Researcher: The binder covers a short helix and the neighbouring loops on the receptor-binding domain of Xenopus laevis Ephrin-A1.

The target sequence is: ERHIVFWNSSNYRFMQEDYTVQVQLNDYLDIVCPYYEEGSVAGHTVERYTLFLVDYEEYETCKPKSKDQVRWECNKPFAPHGPEKFCEKFQKFTPFTLGTEFREGRTYYYISKPIHYHGETCMRLRVHVSGRT

The starting minibinder, 75 residues long, is: SERERRERRAYRRVQRLVKRIIRAFESGDRERFERLFREFERMARRIEKSASPALIARVRWLLNGLRRLRAELAQ

Structure prediction before any mutation:
Amino acid sequence: ERHIVFWNSSNYRFMQEDYTVQVQLNDYLDIVCPYYEEGSVAGHTVERYTLFLVDYEEYETCKPKSKDQVRWECNKPFAPHGPEKFCEKFQKFTPFTLGTEFREGRTYYYISKPIHYHGETCMRLRVHVSGRT
Amino acid sequence: SERERRERRAYRRVQRLVKRIIRAFESGDRERFERLFREFERMARRIEKSASPALIARVRWLLNGLRRLRAELAQ
């Protein structure tokens, strides 16, 4: 199954501290970055984010400890082919050792930081992984 | 510390109220939304009198988001 999260400030679900997406093992999550028609918004209102996969403490404080935790960058808000989209597969094992291992019964945490800081905002997401039934 | 415990309790109350407001928005219940939004404004004013700058900033961010929902619901 595929799940979608629109990563922008107009997604009011981010106002809820516990915004959670429930997924099963081997499901996909698509993150949709902010996207605008060129010239349609003032430059200072354009949203751009660095997204991090973090631990609970970092999620609570909205402060990533290291740049090594960068997962994706939403930084092409005017791309001619549409919004940037990033996909996470919640698999237990990766035969090629290139991905993060996800385990059933666990919650994983994502946060963002604005690339051009203009105030204190914290957008955060929980993803809870259950096993296949 | 005692201050940190008080602020965690206050923020939990804020979050519970935000959830109720969002549910009212999603159901299109304008009267319930307005009642809960006014309650949020009162809570925000109380928090601004004594809370840490970090908590005040979080509450103001929520207030701005709820105002956008309010405007959308009025259409």

How do they meet?

Modeller: Binder helices 1 and 3 lie against the target's helix, Tyr12 to Met15, and helix 1 also meets the loop from Gln16 to Asp18. All structures and binding outcomes here are computed, with no affinity measurements behind them. Each variant is compared with the reference, the best design so far.

Researcher: Binder Tyr11, in helix 1, rests against target Glu17. What about arginine in place of Tyr11?

Modeller: That is expected to help, and it becomes the reference. Arginine forms a salt bridge with target Glu17, which probably outweighs repulsion from target Arg124 nearby. Binder Arg58 also gains a hydrogen bond to the target's Met15 backbone.

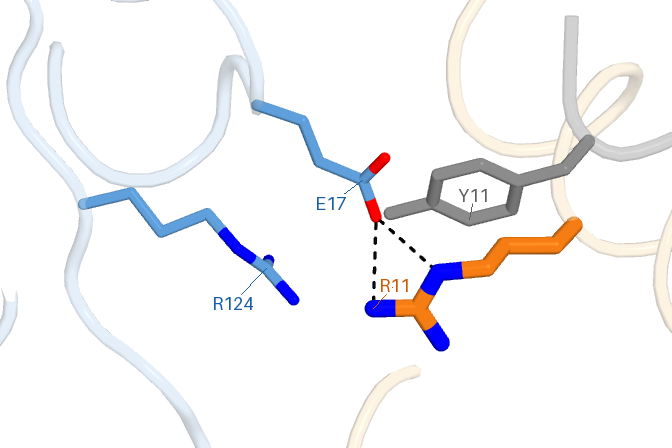
Arginine (orange) in place of Tyr11 (gray), with target Glu17 and Arg124 (blue). Each close-up shows one of several predicted models, with close polar atoms joined by dashes; the text counts only contacts that most of the models share.

Researcher: Binder Glu26 hydrogen-bonds to target Tyr12 and pairs with Arg13, while binder Ala57, in helix 3, touches target Glu120. What of valine in place of Glu26 and histidine in place of Ala57?

Modeller: Together they are predicted to be damaging. Histidine adds hydrogen bonds to target Glu120 and Thr121, but valine keeps only packing against Tyr12. Losing the glutamate's polar bonds may be the cost.

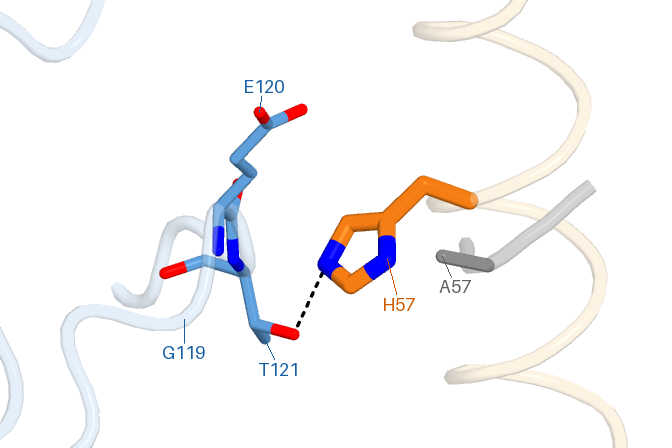
Histidine in place of Ala57, with target Gly119, Glu120 and Thr121.

Researcher: In helix 3, binder Trp61 spans target Ser9, Phe14, Met15 and Thr121. How does threonine in place of Trp61 fare?

Modeller: It is expected to hurt. Threonine only grazes target Thr121, and binder Arg11 loses its salt bridge. A small side chain apparently cannot replace the broad ring.

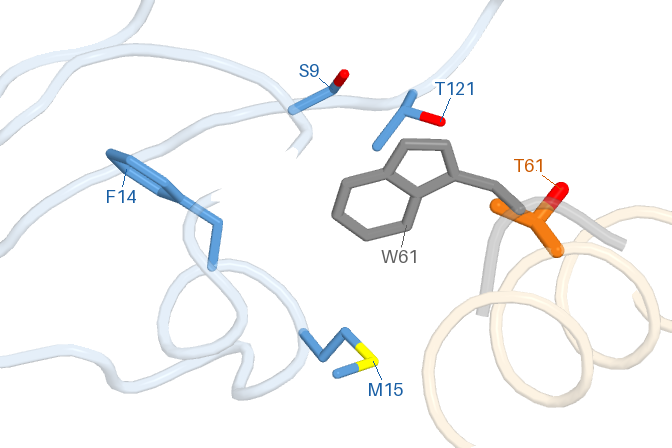
Threonine in place of Trp61, with target Ser9, Phe14, Met15 and Thr121.

Researcher: And glycine in place of Arg11, the partner of target Glu17?

Modeller: The prediction is that it is damaging. Glycine makes no lasting contact, so the salt bridge goes, and its flexibility may also weaken the helix.

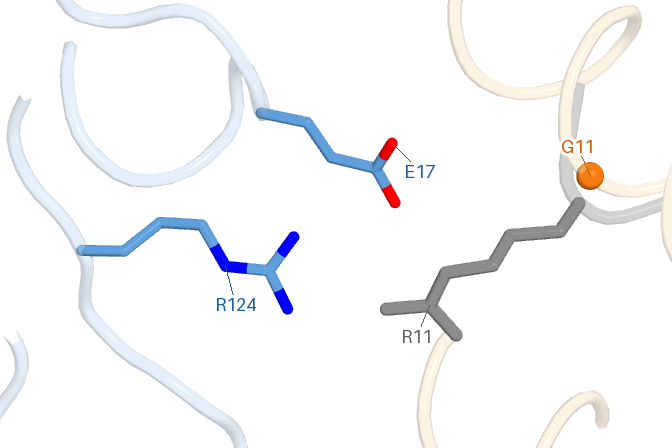
Glycine in place of Arg11, with target Glu17 and Arg124.

Researcher: Suppose that same site has lysine in place of Arg11, along with threonine in place of Leu62, which lies against target Met15.

Modeller: This pair is expected to hurt. Lysine scarcely reaches target Glu17, and threonine hardly meets Met15. Both may be too short, though their effects cannot be separated.

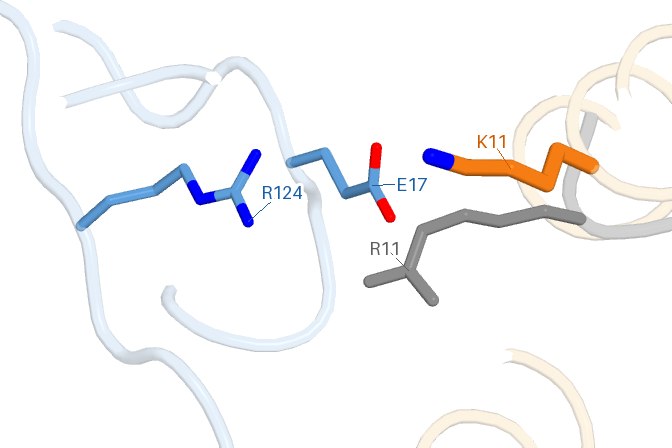
Lysine in place of Arg11, with target Glu17 and Arg124.

Researcher: Binder Arg68, in helix 3, brushes target Ser9 and Ser10. What does serine in place of Arg68 do?

Modeller: It is predicted to be tolerated, and the reference stays. Serine has no stable contact, which suggests the arginine's light touch contributes little.

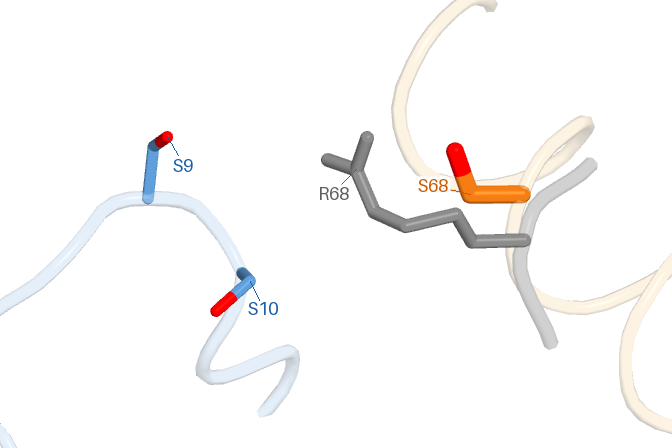
Serine in place of Arg68, with target Ser9 and Ser10.

Researcher: Target Met15 sits against binder Leu62 and just reaches binder Gly65. What about glutamate in place of Leu62 with valine in place of Gly65?

Modeller: The combination is expected to hurt. Valine packs against target Tyr12 and Met15, and glutamate also meets Met15. A charge beside that nonpolar side chain is a plausible cause, as is the lost salt bridge between binder Arg58 and target Glu17.

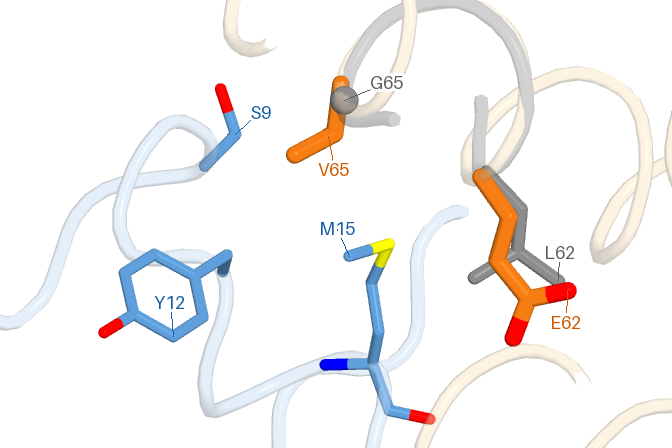
Valine in place of Gly65 and glutamate in place of Leu62, with target Ser9, Tyr12 and Met15.

Researcher: Binder Ala54 grazes target Glu120. How about glutamate in place of Ala54, plus leucine in place of Gly65 beside target Met15?

Modeller: That is predicted to be severely damaging. Glutamate finds no steady partner, while leucine lies against target Ser9, Ser10 and Met15. Leucine may be too bulky, or glutamate may repel target Glu120; the contacts do not settle it.

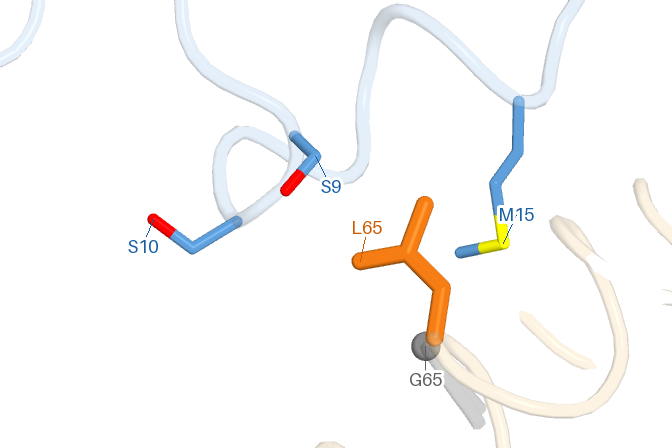
Leucine in place of Gly65, with target Ser9, Ser10 and Met15.

Researcher: What of glutamine in place of Arg68, at the light contact with target Ser9 and Ser10?

Modeller: It is expected to make little difference and is not kept. Glutamine holds neither serine, again suggesting a peripheral position.

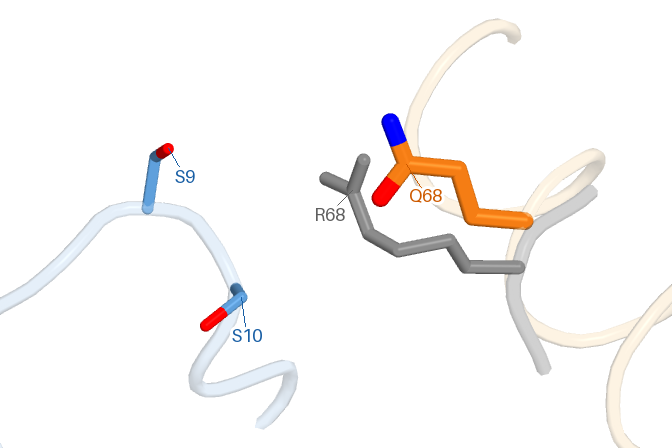
Glutamine in place of Arg68, with target Ser9 and Ser10.

Researcher: Consider phenylalanine in place of Glu26, which bonds to target Tyr12 and Arg13.

Modeller: That is expected to hurt badly. The ring touches target Tyr12, but the hydrogen bond and salt bridge vanish, and binder Phe25 loses its own contact with Tyr12. As with valine, packing seems a poor substitute for the carboxylate.

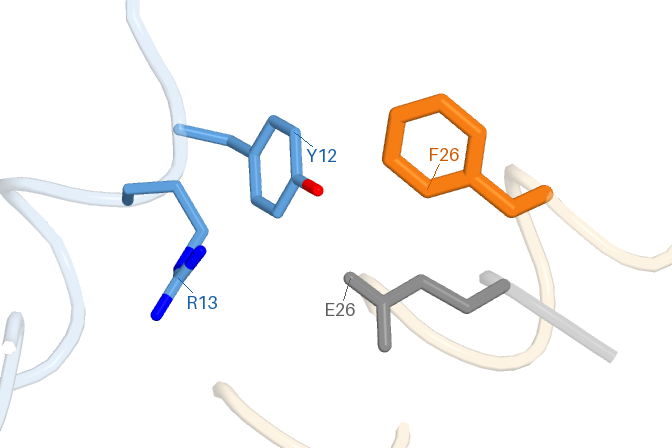
Phenylalanine in place of Glu26, with target Tyr12 and Arg13.

Researcher: Binder Arg20 has no regular target contact, and binder Ala57 touches target Glu120. What happens with leucine in place of Arg20 and arginine in place of Ala57?

Modeller: The variant is predicted to be damaging. The new arginine pairs with target Glu120, but binder Arg58 loses its salt bridge to target Glu17. That may be a poor trade, or leucine may suit its place on helix 1 badly.

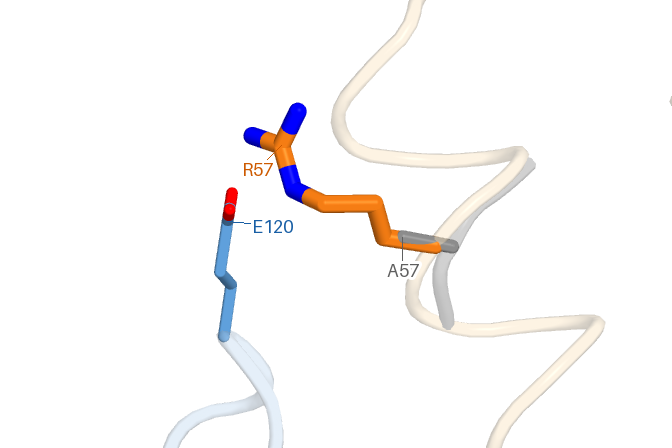
Arginine in place of Ala57, with target Glu120.

Researcher: Binder Lys19 forms a salt bridge with target Asp18. And arginine in place of Lys19?

Modeller: It is predicted to be tolerated, without displacing the reference. The bridge persists, so either positive side chain seems to serve.

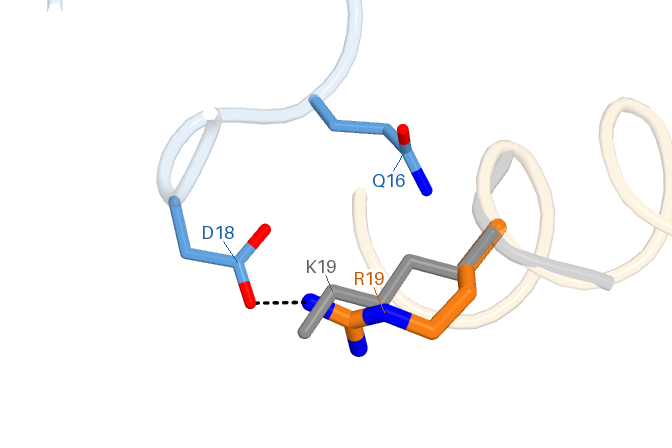
Arginine in place of Lys19, with target Gln16 and Asp18.

Researcher: In helix 1, binder Ile22 sits against target Tyr12 and Gln16. What about tryptophan in place of Ile22?

Modeller: It is expected to hurt greatly. The binder can no longer be placed reliably on the target, perhaps because the large ring does not fit.

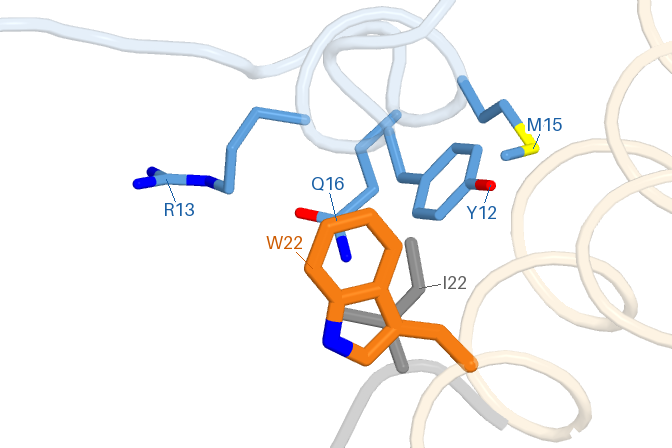
Tryptophan in place of Ile22, with target Tyr12, Arg13, Met15 and Gln16.

Researcher: Take arginine in place of Ala57 and methionine in place of Leu62, where the old residues touch target Glu120 and Met15 respectively.

Modeller: This pair is predicted to be advantageous, and both join Arg11 in the binder reference. Arginine only brushes target Glu120, while methionine keeps the packing against Met15. Its flexible chain may fit better there, but neither change is isolated.

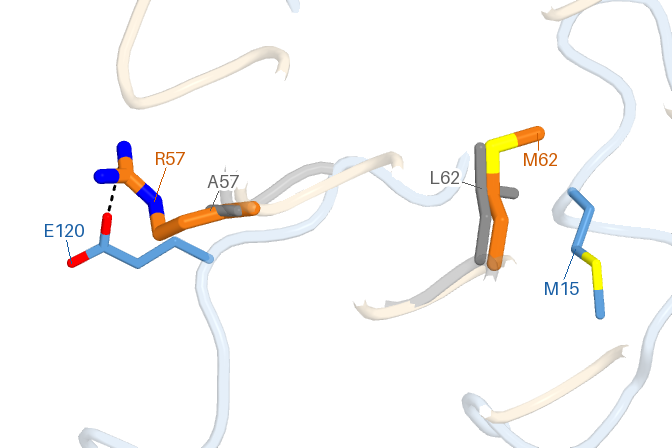
Methionine in place of Leu62 and arginine in place of Ala57, with target Met15 and Glu120.

Researcher: Binder Arg45, in helix 2, makes no sustained target contact. What does glutamate in place of Arg45 do?

Modeller: The change is expected to be neutral and is not carried forward. Glutamate makes no contact either, so the site is probably too distant to matter.

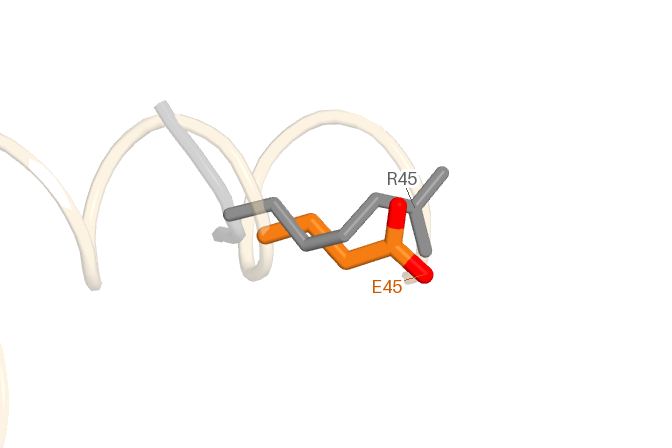
Glutamate in place of Arg45, with no target residue close enough to draw.

Researcher: And tyrosine in place of Ile22, which meets target Tyr12 and Gln16?

Modeller: Tyrosine is predicted to be highly damaging. As with tryptophan, no dependable bound arrangement emerges, suggesting too little room for large aromatic rings.

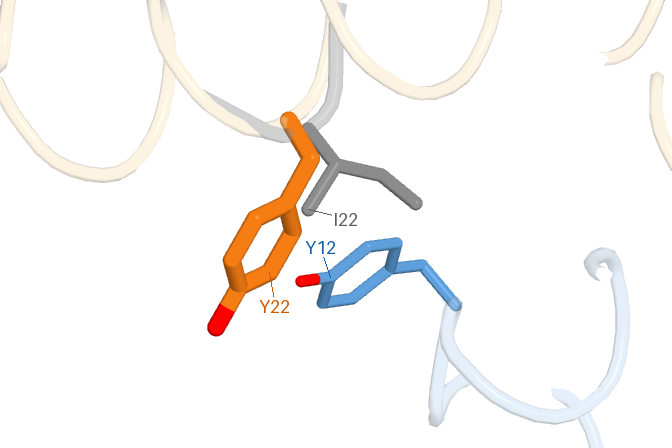
Tyrosine in place of Ile22, with target Tyr12 and the old binder laid onto the new pose.

Researcher: What about valine in place of Gly65 alone, where glycine scarcely touches target Met15?

Modeller: It is expected to help slightly, and it enters the reference. Valine packs against target Tyr12 and Met15, probably filling a small gap, and binder Ile22 gains contact with Met15. Binder Arg58 loses its bridge to target Glu17 here too, so glutamate at binder position 62 looks the likelier problem in the earlier pairing.

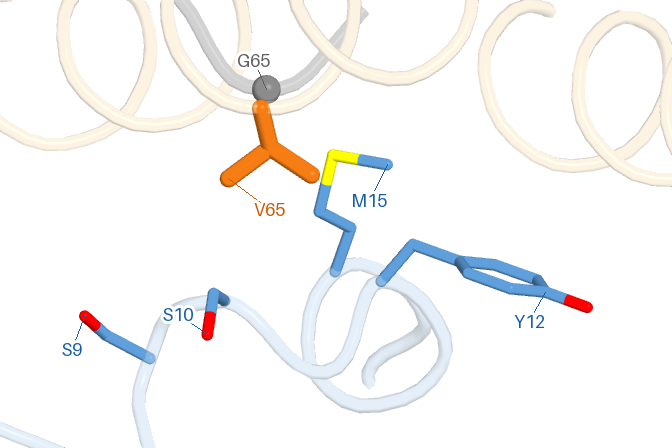
Valine in place of Gly65, with target Ser9, Ser10, Tyr12 and Met15.

Researcher: Binder Arg11 pairs with target Glu17. Binder Trp61 now covers target Ser9, Phe14, Met15 and Glu120, and hydrogen-bonds to the Ser9 backbone. What of lysine in place of Arg11 with arginine in place of Trp61?

Modeller: Together they are expected to hurt a great deal. Lysine loses hold of the target, and arginine offers only a salt bridge to target Glu120. That probably cannot repay the lost ring packing and Glu17 pairing.

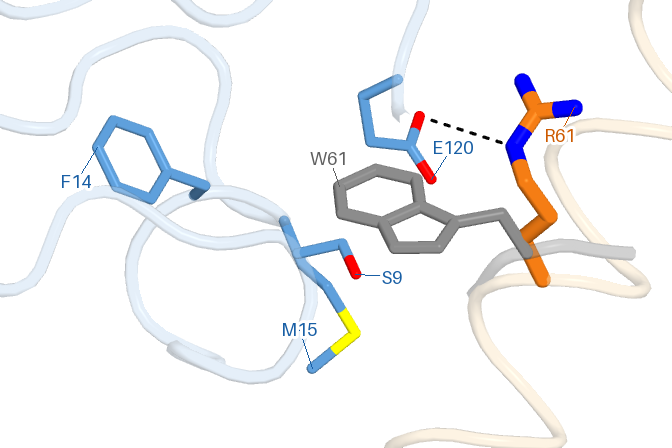
Arginine in place of Trp61, with target Ser9, Phe14, Met15 and Glu120.

Researcher: In this reference, binder Arg68 just grazes target Ser10. How does glutamine in place of Arg68 fare here?

Modeller: Again it is predicted to be tolerated, and the reference stands. Glutamine touches the same serine just as lightly, consistent with a minor role.

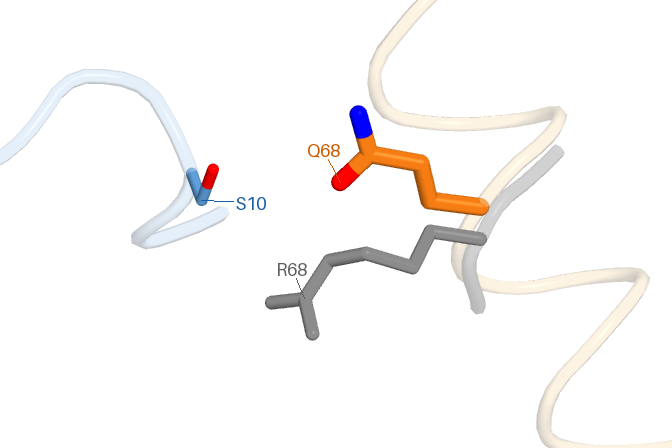
Glutamine in place of Arg68, with target Ser10.

Researcher: Which design comes out best overall?

Modeller: The one with arginine in place of both Tyr11 and Ala57, methionine in place of Leu62 and valine in place of Gly65. Together these are predicted to be highly advantageous over the start, with a confidently modelled interface.

Its sequence is: SERERRERRARRRVQRLVKRIIRAFESGDRERFERLFREFERMARRIEKSASPALIRRVRWMLNVLRRLRAELAQ

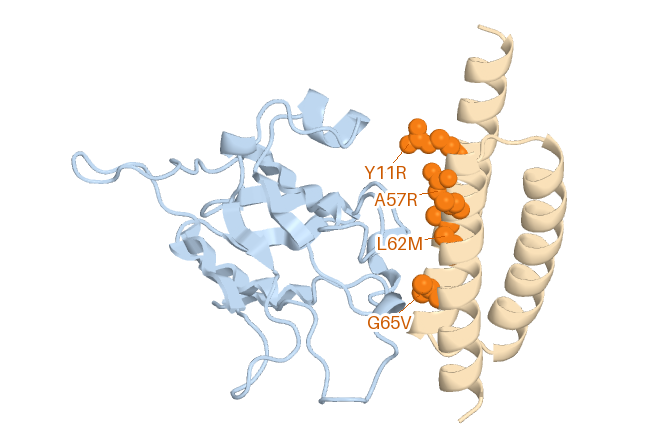
The final complex, with the target pale blue, the binder pale orange and side chains that differ from the start as orange spheres.

Researcher: So what does this target want from a binder?

Modeller: The predictions favor a close nonpolar fit around target Tyr12 and Met15, supplied by binder Val18, Ile22, Phe25, Trp61, Met62, Val65, Leu66 and Leu69. On the binder, position 61 suits a broad aromatic ring, 22 and 65 suit compact branched side chains, and 62 suits a longer nonpolar one.

Around that core they favor complementary polar groups: binder Arg11 for target Glu17, lysine or arginine at binder position 19 for target Asp18, and binder Glu26 for target Tyr12 and Arg13. Binder Gln15, never varied, hydrogen-bonds to the target backbone. Binder positions 45 and 68 appear permissive.

They argue against large rings at binder position 22, nonpolar residues at 26, shorter side chains at 11 and giving up Trp61. Polar residues at 62 and leucine at 65 also look unfavorable, though only paired changes support that. Extra polar bonds to target Glu120 are not expected to make up for losses elsewhere.